Mutations in an antibody Fv modelled against a bacterial PC4 domain protein

Target sequence: MADKLKFEIIEELIVLSENAKGWRKELNRVSWNDAEPKYDIRTWSPDHEKMGKGITLSEEEFGVLLKELGNK

Starting Fv: VH: QVQLQESGPELVKPGASVKISCKASGYDFEDQGISWVKQSNGKSLEWIGIIYLFYSYANYNQKFKGKATLTVDQASSTAYMQLNSLTSEDSAVYYCVRALNQSRPKPYWGQGTTLTVSS VL: DIVLTQSPSSIYASLGERVTLTCKASQDIYSRLNWFQQKPGKSPKTLIYRTSNLADGVPSRFSGGGSGQDYSLTISSLEFEDIGIYYCLQYYKVPYTFGGGTRLEIK

In silico complex, binder last:
């Protein structure tokens, strides 16, 4: 397990919801530990200093999601 | 290296529709958001909406819902904006802009498309 | 909608002068602010993105800063080529909104 998780939000794609305290559930492209950016859905503080729980999708997984939704 | 090439100027009659194109090119062309911006009277700038080339997902300024429709052709890396029920108030310069909402690549502006609505 | 108020609306300044433009947001925008320069008859050109990052090809005399609701663009030594209108944009919350612009001219 890494001593400290490093992240950088490369692109802010979609804001899905916002709560009363300004935390937002967002779809972003995020670089984890300087890796190639992946798609990521999670809650964030407004300044992006704090992250909530979420899920990361590979480019392939996100592509499958878009394809299946587009077929509807 | 990134370039956005918009379609040429349009002169149209009130009540008509127009479709403006924005072709993107460059090394790092990926799932980038293309925003559309209206500039009225050579100064006033308004964000119309954003569309993502790989997802065909659009998010609109509520003010422009029903007026503007954003689409993409992924195969040609081209974004489109259709404006409906044109009036003289729609006369403006329309820009496509890449990456307005990114932390890394700077936003890149197209050259603008002048729309004139005249009877 | 988040309102961006730019001030002053016009600046008349001498060559070599330090010039500061301000952009005030109606609420916190958490540094999601860009600056653009527009010369007459041209499309806007990106100067600064995410508050303080200088875009490639932009002279180092330009700098940006601020946080919360209060943001600024500074030209350390004014040049003739800096004439134009400067706009700020927030991209924190939809709809994204622009300031009304600051016109910069040389005395």
């Amino acid at each position: 397990m890494a001593d400290k998780l490093k992240f950088e939000i490369i692109e802010e794609l979609i804001v899905l919801s916002e709560n009363a305290k300004g935390w937002r559930k967002e779809l972003n492209r995020v670089s984890w530990n300087d890796a190639e950016p992946k798609y990521d859905i999670r809650t964030w503080s407004p300044d992006h200093e704090k992250m909530g729980k979420g899920i990361t999708l590979s480019e392939e997984e996100f592509g499958v999601l878009l394809k299946e939704l587009g077929n509807k | 290296q990134v370039q956005l090439q918009e379609s040429g100027p349009e002169l149209v009659k009130p009540g008509a529709s127009v479709k403006i194109s924005c072709k993107a090119s460059g090394y790092d062309f990926e799932d980038q958001g293309i925003s559309w911006v209206k500039q009225s009277n050579g100064k006033s700038l308004e964000w119309i909406g954003i569309i993502y080339l790989f997802y065909s997902y659009a998010n609109y300024n509520q003010k422009f819902k029903g007026k503007a429709t954003l689409t993409v052709d992924q195969a040609s890396s081209t974004a489109y904006m259709q404006l409906n029920s044109l009036t003289s108030e729609d006369s403006a310069v329309y820009y496509c802009v890449r990456a307005l909402n990114q932390s890394r690549p700077k936003p890149y502006w197209g050259q603008g498309t002048t729309l004139t609505v005249s009877s | 909608d988040i309102v961006l108020t730019q001030s002053p609306s016009s600046i008349y300044a001498s060559l070599g002068e330090r010039v500061t433009l301000t952009c005030k947001a109606s609420q916190d925008i958490y540094s999601r602010l860009n600056w653009f320069q527009q010369k007459p008859g041209k499309s806007p050109k990106t100067l600064i993105y995410r508050t303080s990052n200088l875009a490639d090809g932009v002279p180092s005399r330009f700098s940006g800063g601020g946080s919360g609701q209060d943001y600024s663009l500074t030209i350390s030594s004014l040049e003739f080529e800096d004439i134009g209108i400067y706009y700020c944009l927030q991209y924190y919350k939809v709809p994204y909104t622009f300031g009304g612009g600051t016109r910069l001219e040389i005395k």

The target was a bacterial transcriptional coactivator p15 (PC4) C-terminal domain-containing protein. The site comprised a glutamate-rich strand region from Phe7 to Ile14, further strand residues Glu18, Arg24, Arg29 and Tyr39, the Pro46 to Glu49 loop, and helical residues Glu59, Phe62 and Leu66. All structures and outcomes here came from a structure prediction model, not from measurement, and real binding may differ.

Antibody residues are marked VH or VL and numbered sequentially along each chain; unmarked residues belong to the target. Each mutant was built on the running best and compared with it, beginning with the starting Fv, which the model could not place reliably.

VH p.Asn101Ile + VL p.Tyr30Thr left predicted binding about the same. Neither a hydrophobic side chain in CDR-H3 nor a smaller one in CDR-L1 gave the Fv a settled position, so there were no contacts to compare. The starting Fv remained the running best.

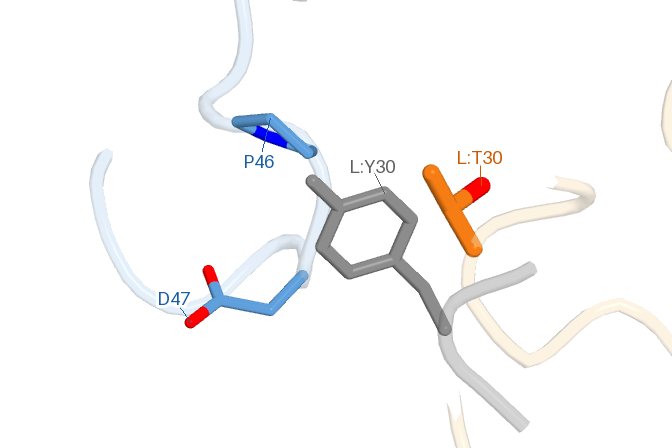
VL p.Tyr30Thr with target Pro46 and Asp47, showing the old side chain in gray, the new in orange and target residues in blue. The close-ups each come from a single predicted structure, whose polar contacts are dashed; a bond that most other predictions lack is treated as absent in the text.

VH p.Phe54Arg + p.Tyr55Ile came out ahead in the prediction and became the running best. With these CDR-H2 aromatics replaced, a defined complex appeared. VH Arg54 formed a salt bridge with Glu59 and lay against Arg29 despite their shared charge, while VH Ile55 rested on Tyr39, Phe62 and Leu66. Pairing a charge with a hydrophobic contact probably anchored the loop, though the separate contributions were unknown.

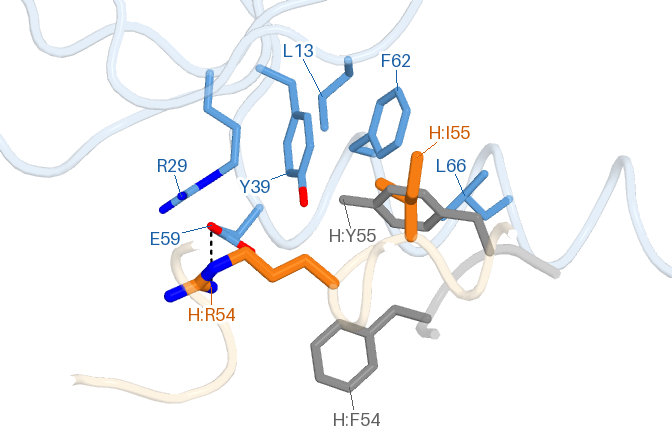
VH p.Phe54Arg + p.Tyr55Ile with target Arg29, Tyr39, Glu59, Phe62 and Leu66.

VH p.Tyr52Phe + VL p.Arg32Lys made no clear difference to the prediction and was not kept. VH Phe52, in CDR-H2, still touched Leu13 but lacked the hydroxyl for the tyrosine's hydrogen bond to the Glu12 backbone. VL Lys32, in CDR-L1, kept a hydrogen bond to His48, lost one to the Pro46 backbone and no longer sat close to Arg24. Less repulsion may have offset the lost bonds.

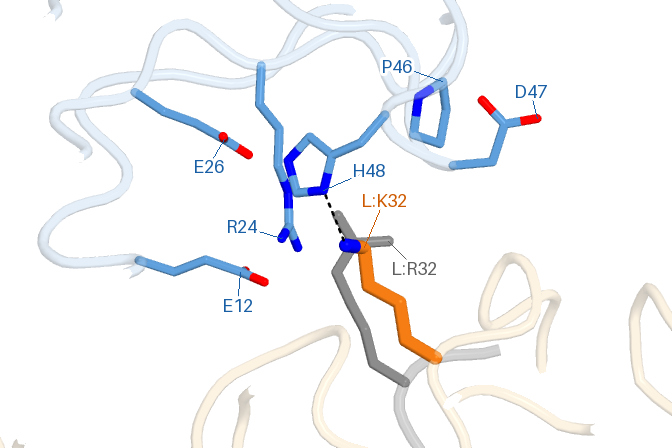
VL p.Arg32Lys with target Arg24, Pro46 and His48.

Predicted binding was stronger with VH p.Tyr52Phe + VL p.Arg32Lys + p.Lys93Arg + p.Val94Arg, and all were carried forward. In CDR-L3, VL Arg94 donated hydrogen bonds to the backbone of Glu12 and Leu13, where valine had made no lasting contact. VL Arg93 preserved the salt bridge to Glu18, though close to Arg24. VL Lys32 paired with Glu12, and VH Phe52 spread across Glu11 to Leu13. As the other mutations had been neutral together, the CDR-L3 pair probably made the difference.

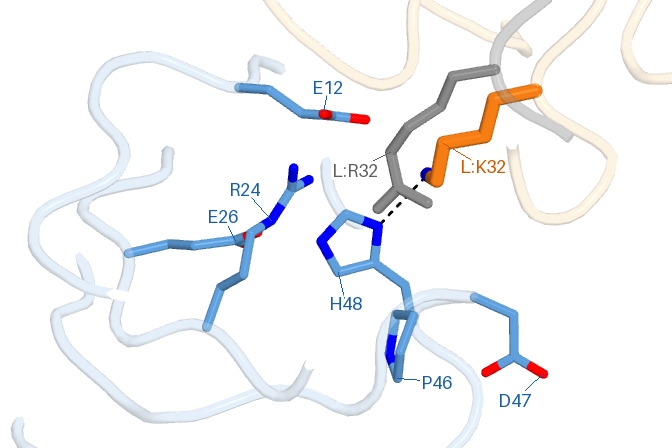
VL p.Arg32Lys with target Glu12, Arg24, Pro46 and His48.

VL p.Tyr92Asp was computed to be favorable and joined the running best. The CDR-L3 tyrosine had leaned on Arg24 and Pro46. Aspartate kept the backbone hydrogen bond to Arg24 and replaced that packing with a salt bridge to it. An acid plausibly suited this spot because VL Lys32 and VL Arg93 also lay near the positive Arg24.

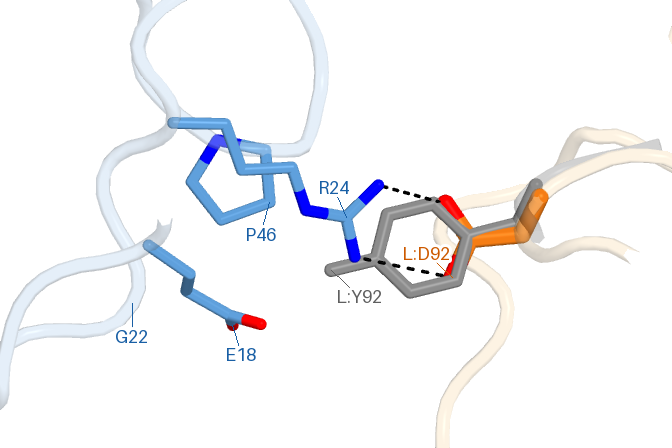
VL p.Tyr92Asp with target Arg24 and Pro46.

VH p.Asn101Glu + VL p.Tyr30Leu came out far behind in the prediction and was dropped. VH Asn101 had hydrogen-bonded to the Glu12 backbone, whereas glutamate found no stable partner, perhaps repelled by the acidic strand. VL Leu30 reached Pro46 but not Asp47, both of which the tyrosine had covered. Either loss could have been responsible.

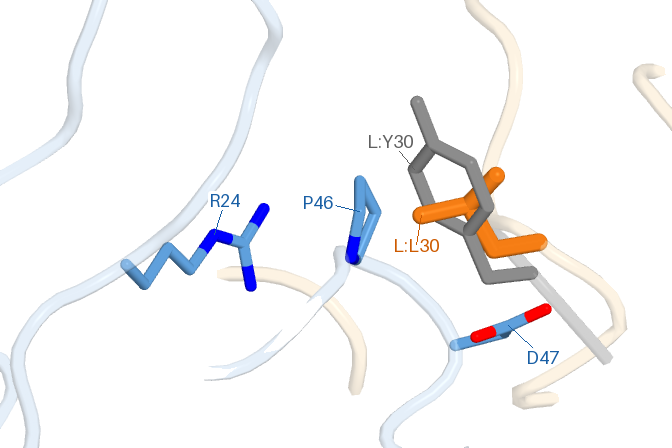
VL p.Tyr30Leu with target Pro46 and Asp47.

VH p.Ile55Leu + p.Asn101Gln + VL p.Arg50Ser + p.Arg94Lys was predicted to weaken binding, so the running best stood. VH Leu55 traded Leu66 for Leu13 while keeping Phe62. VH Gln101 and VL Lys94 only grazed the strand whose backbone their predecessors had bonded, and VL Ser50, in CDR-L2, lost the arginine's hydrogen bond to the Asp47 backbone. These mostly conservative swaps suggested that exact reach and shape mattered.

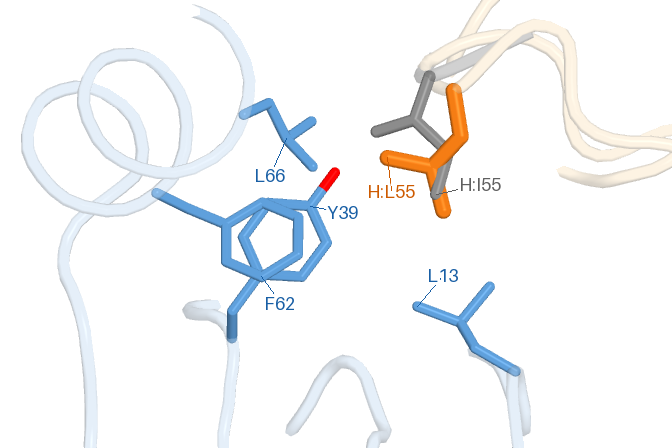
VH p.Ile55Leu with target Leu13, Phe62 and Leu66.

With VH p.Phe52Asp + p.Arg104Met + VL p.Arg50Phe + p.Arg93Thr, predicted binding was much weaker, and the mutant was discarded. No reliable complex emerged. The mutations removed the salt bridges from VH Arg104 to Glu8 and VL Arg93 to Glu18, along with the VL Arg50 bond to Asp47, and put an acid where VH Phe52 had covered Glu11 and Leu13. So large a shift toward negative charge probably suited this acidic surface poorly.

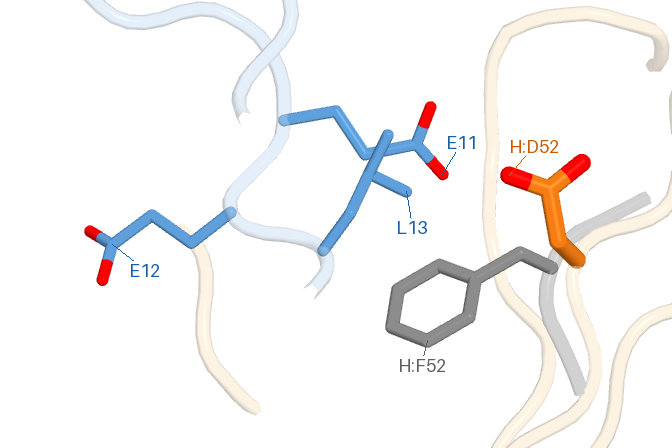
VH p.Phe52Asp, overlaid on the earlier design's pose, with target Glu11, Glu12 and Leu13.

VH p.Ile55Phe was computed to be unfavorable and was not adopted. The ring touched Phe62 and Leu66 just as isoleucine had, but VH Phe52 lost contact with Glu11 and VH Arg54 with Arg29. The bulkier side chain may have nudged the rest of CDR-H2 out of place.

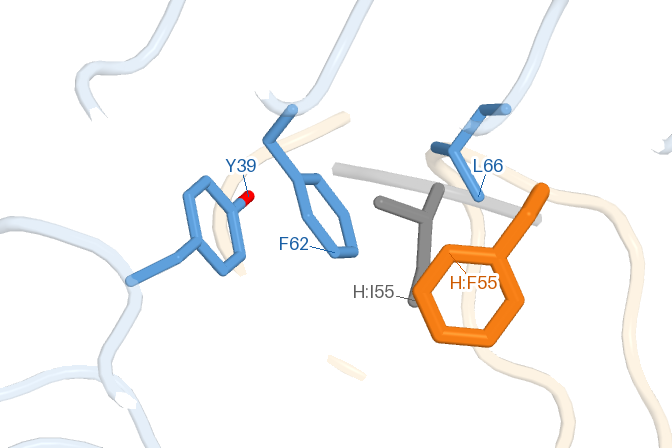
VH p.Ile55Phe with target Tyr39, Phe62 and Leu66.

VH p.Arg54Leu + VL p.Tyr30Glu was predicted to weaken binding greatly and was rejected. The model could no longer place the Fv with confidence. Leucine could not replace the salt bridge to Glu59, and VL Glu30 put a negative charge where tyrosine had lain against Pro46 and the acidic Asp47. Both were plausible causes.

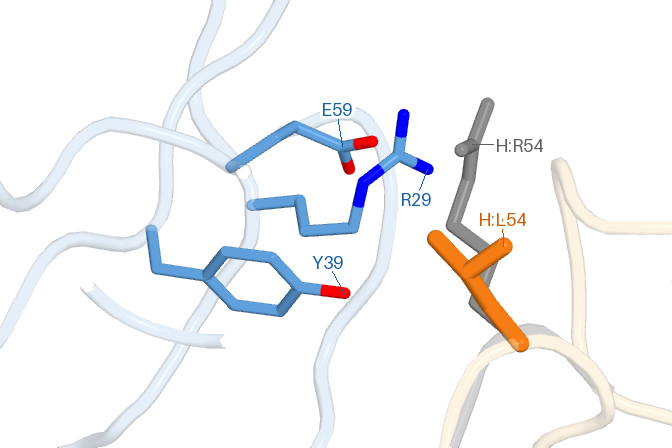
VH p.Arg54Leu, overlaid on the earlier design's pose, with target Arg29, Tyr39 and Glu59.

VH p.Gln102Tyr came out about level in the prediction, leaving the running best unchanged. This CDR-H3 tyrosine lay against Glu11 as glutamine had, so the ring found no new partner. Meanwhile, VH Asn101 lost its bond to the Glu12 backbone and VL Tyr30 its contact with Asp47, at no evident cost.

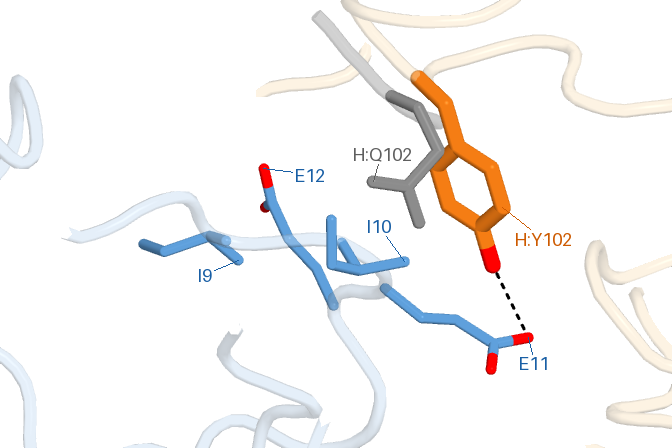
VH p.Gln102Tyr with target Ile10, Glu11 and Glu12.

Predicted binding was far weaker for VH p.Gly33Pro + VL p.Tyr30Trp + p.Lys32Asn + p.Arg94Lys, which was set aside. In CDR-H1, proline, which has no amide hydrogen, lost the backbone hydrogen bond that VH Gly33 had made to Glu11. VL Trp30 kept Pro46 but not Asp47, and VL Asn32 lost the bond to the Pro46 backbone. VL Lys94 still bonded to Leu13. New contacts from VH Gln102 to Glu12 and His48 apparently did not compensate.

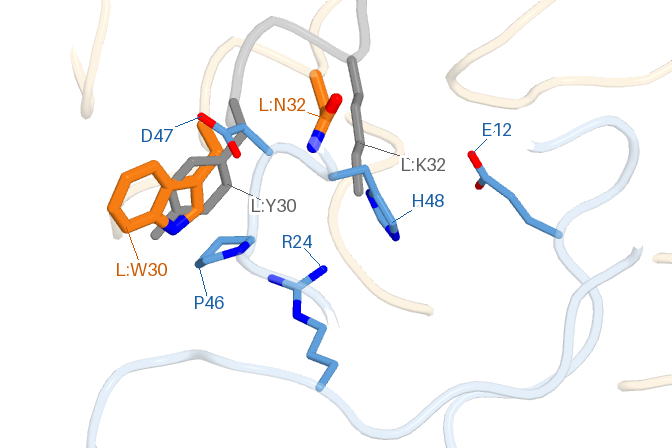
VL p.Tyr30Trp + p.Lys32Asn with target Arg24, Pro46, Asp47 and His48.

VH p.Asp31Thr + p.Gln32Phe + p.Phe52Asn + VL p.Asp92Leu fell far behind in the prediction and was not retained. The CDR-H1 positions made only glancing contact before and after. VH Asn52 hydrogen-bonded to Glu11 but gave up the ring's packing on Glu11 and Leu13, while VL Leu92 kept the backbone bond to Arg24 without the salt bridge. The lost packing and charge pair were the likeliest explanations.

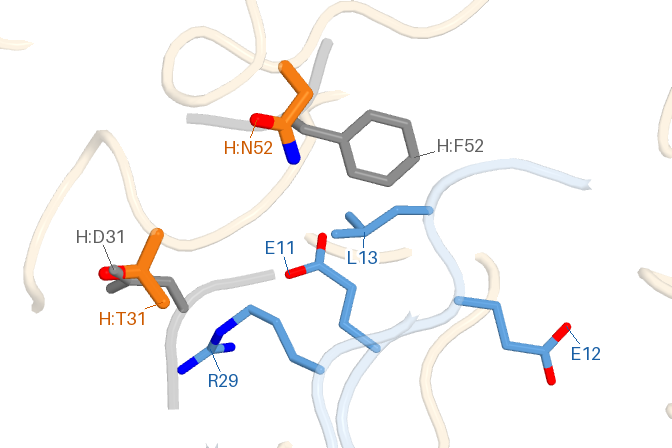
VH p.Asp31Thr + p.Phe52Asn with target Glu11, Leu13 and Arg29.

VH p.Phe52Tyr + VL p.Tyr30Leu was computed to be strongly unfavorable and was abandoned. The Fv had no dependable placement. VH Tyr52 had been tolerated earlier, whereas VL Leu30 had already appeared in a much weaker prediction. That cast suspicion on removing the VL Tyr30 ring from Pro46 and Asp47, although neither mutation was tested alone.

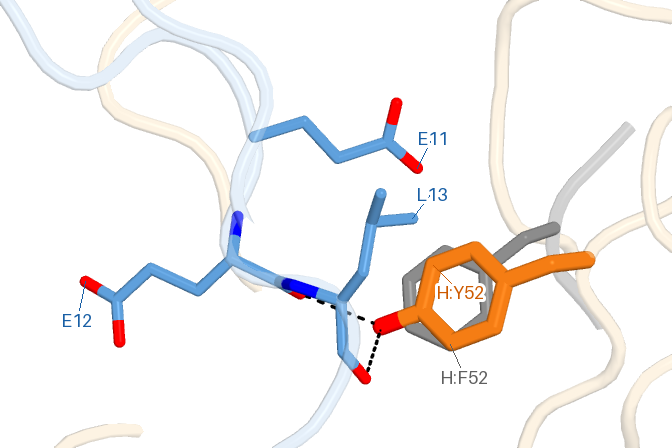
VH p.Phe52Tyr with target Glu11, Glu12 and Leu13.

VH p.Glu30Thr + p.Gln32His + p.Gly33Ser + p.Ser56Gly was predicted to strengthen binding and became the running best. The contacts did not explain why. VH Thr30, His32 and Ser33 in CDR-H1 only brushed Glu11, the backbone bond from VH Gly33 was lost, and VH position 56 stayed clear of the target. Removing an acid near Glu11 or altering loop shape might have helped.

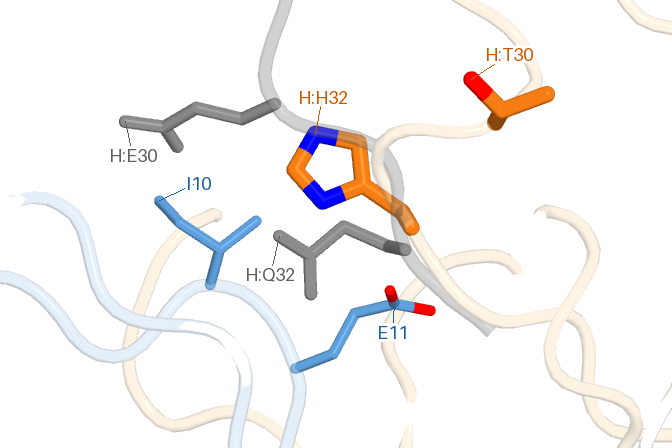
VH p.Glu30Thr + p.Gln32His with target Ile10 and Glu11, the old binder overlaid on the new pose.

VH p.Leu53Pro + p.Gln102Tyr came out ahead in the prediction, and both mutations were kept. VH Gln102 had by then been bonding to the Ile10 backbone. VH Tyr102 instead nestled against Phe7, His48 and Glu49, hydrogen-bonding to Glu49 and, through its backbone, to Glu12. New contacts also joined VH Asp31 to Ile10, VH Tyr57 to Leu13 and VH Asn101 to the Ile9 backbone. Like the leucine before it, VH Pro53 made no steady contact, but it may have stiffened CDR-H2. Since the tyrosine alone had been neutral, any benefit from it probably depended on the proline or the preceding mutations.

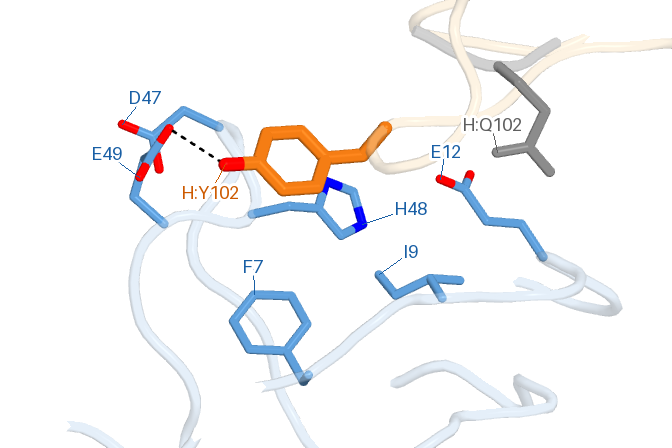
VH p.Gln102Tyr with target Phe7, Glu12, His48 and Glu49, the old binder overlaid on the new pose.

Predicted binding became much weaker with VH p.Arg54Tyr + p.Tyr57Asp, and the running best was unchanged. No trustworthy complex was found. Tyrosine could not form the salt bridge to Glu59, and aspartate placed a charge where VH Tyr57 had covered the hydrophobic Leu13 and Ile14. Either could have unseated CDR-H2.

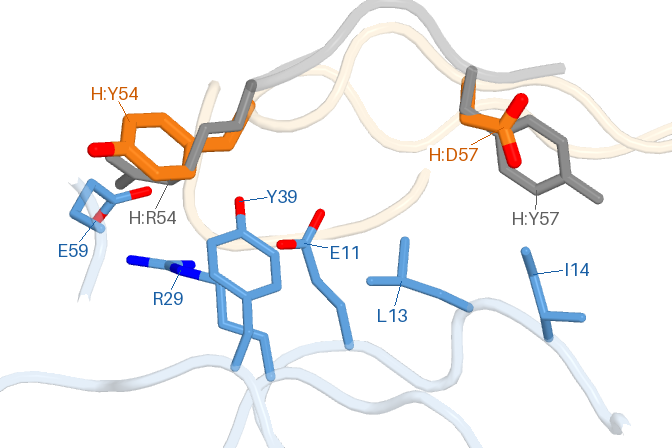
VH p.Arg54Tyr + p.Tyr57Asp, overlaid on the earlier design's pose, with target Leu13, Ile14, Arg29 and Glu59.

VH p.Phe52Arg + VL p.Asp92Glu was computed to be highly unfavorable and was not taken forward. The placement again became uncertain. Despite the nearby glutamates, arginine may have been a poor substitute for a ring lying across Glu11 to Leu13. VL Glu92 kept its charge, but its extra length may have spoiled the fit to Arg24.

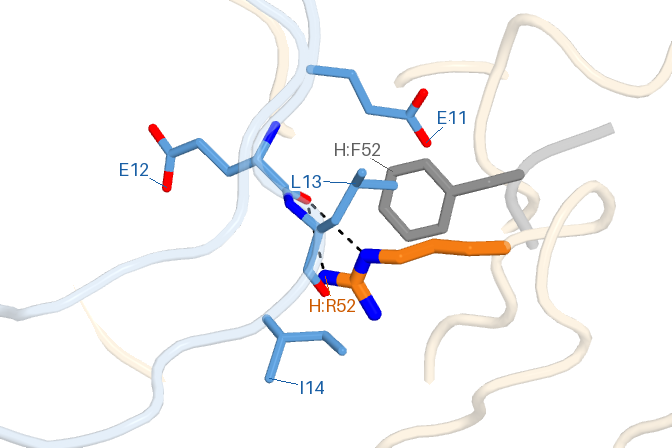
VH p.Phe52Arg with target Glu11, Glu12, Leu13 and Ile14.

The best design overall carried VH p.Glu30Thr + p.Gln32His + p.Gly33Ser + p.Tyr52Phe + p.Leu53Pro + p.Phe54Arg + p.Tyr55Ile + p.Ser56Gly + p.Gln102Tyr and VL p.Arg32Lys + p.Tyr92Asp + p.Lys93Arg + p.Val94Arg. It came out far ahead of the starting Fv in the prediction, with a confidently modelled interface.

Final Fv: VH: QVQLQESGPELVKPGASVKISCKASGYDFTDHSISWVKQSNGKSLEWIGIIFPRIGYANYNQKFKGKATLTVDQASSTAYMQLNSLTSEDSAVYYCVRALNYSRPKPYWGQGTTLTVSS VL: DIVLTQSPSSIYASLGERVTLTCKASQDIYSKLNWFQQKPGKSPKTLIYRTSNLADGVPSRFSGGGSGQDYSLTISSLEFEDIGIYYCLQYDRRPYTFGGGTRLEIK

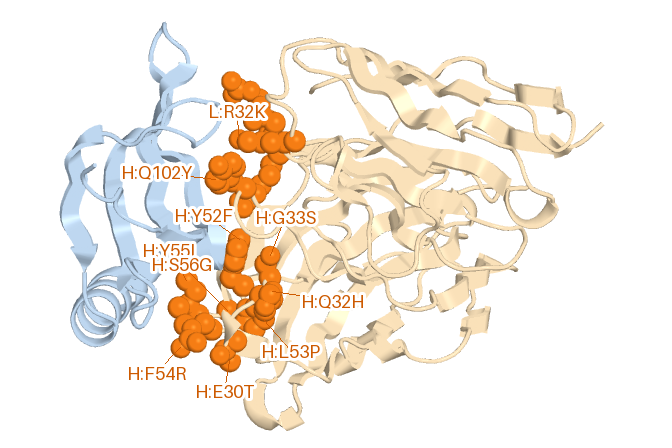
The whole final complex, with the target in pale blue, the Fv in pale orange and side chains that differ from the start as orange spheres.

The predictions favored a binder that met the target's charges locally. VH Arg54, VH Arg104 and VL Arg93 faced Glu59, Glu8 and Glu18, while short acids at VL Asp92 and VH Asp31 faced Arg24 and Arg29. The strand backbone from Ile9 to Leu13 took hydrogen bonds from CDR-H3, including VH Asn101 and Ser103, and from VL Arg94.

They also favored shape-matched packing: compact VH Ile55 on Phe62 and Leu66, aromatic VH Phe52 and Tyr57 over Glu11 to Ile14, and VL Tyr30 with VL Lys32 on the Pro46 to His48 loop. In the final background, VH Tyr102 fitted beside Phe7 and Glu49.

The clearest thing to avoid was a bulky ring at VH 55. On the less direct evidence of combined mutations, the predictions also disfavored acids facing the glutamate-rich strand, polar or charged residues at VH 52, and the loss of VH Arg54, VL Tyr30, VL Asp92 or VL Arg94.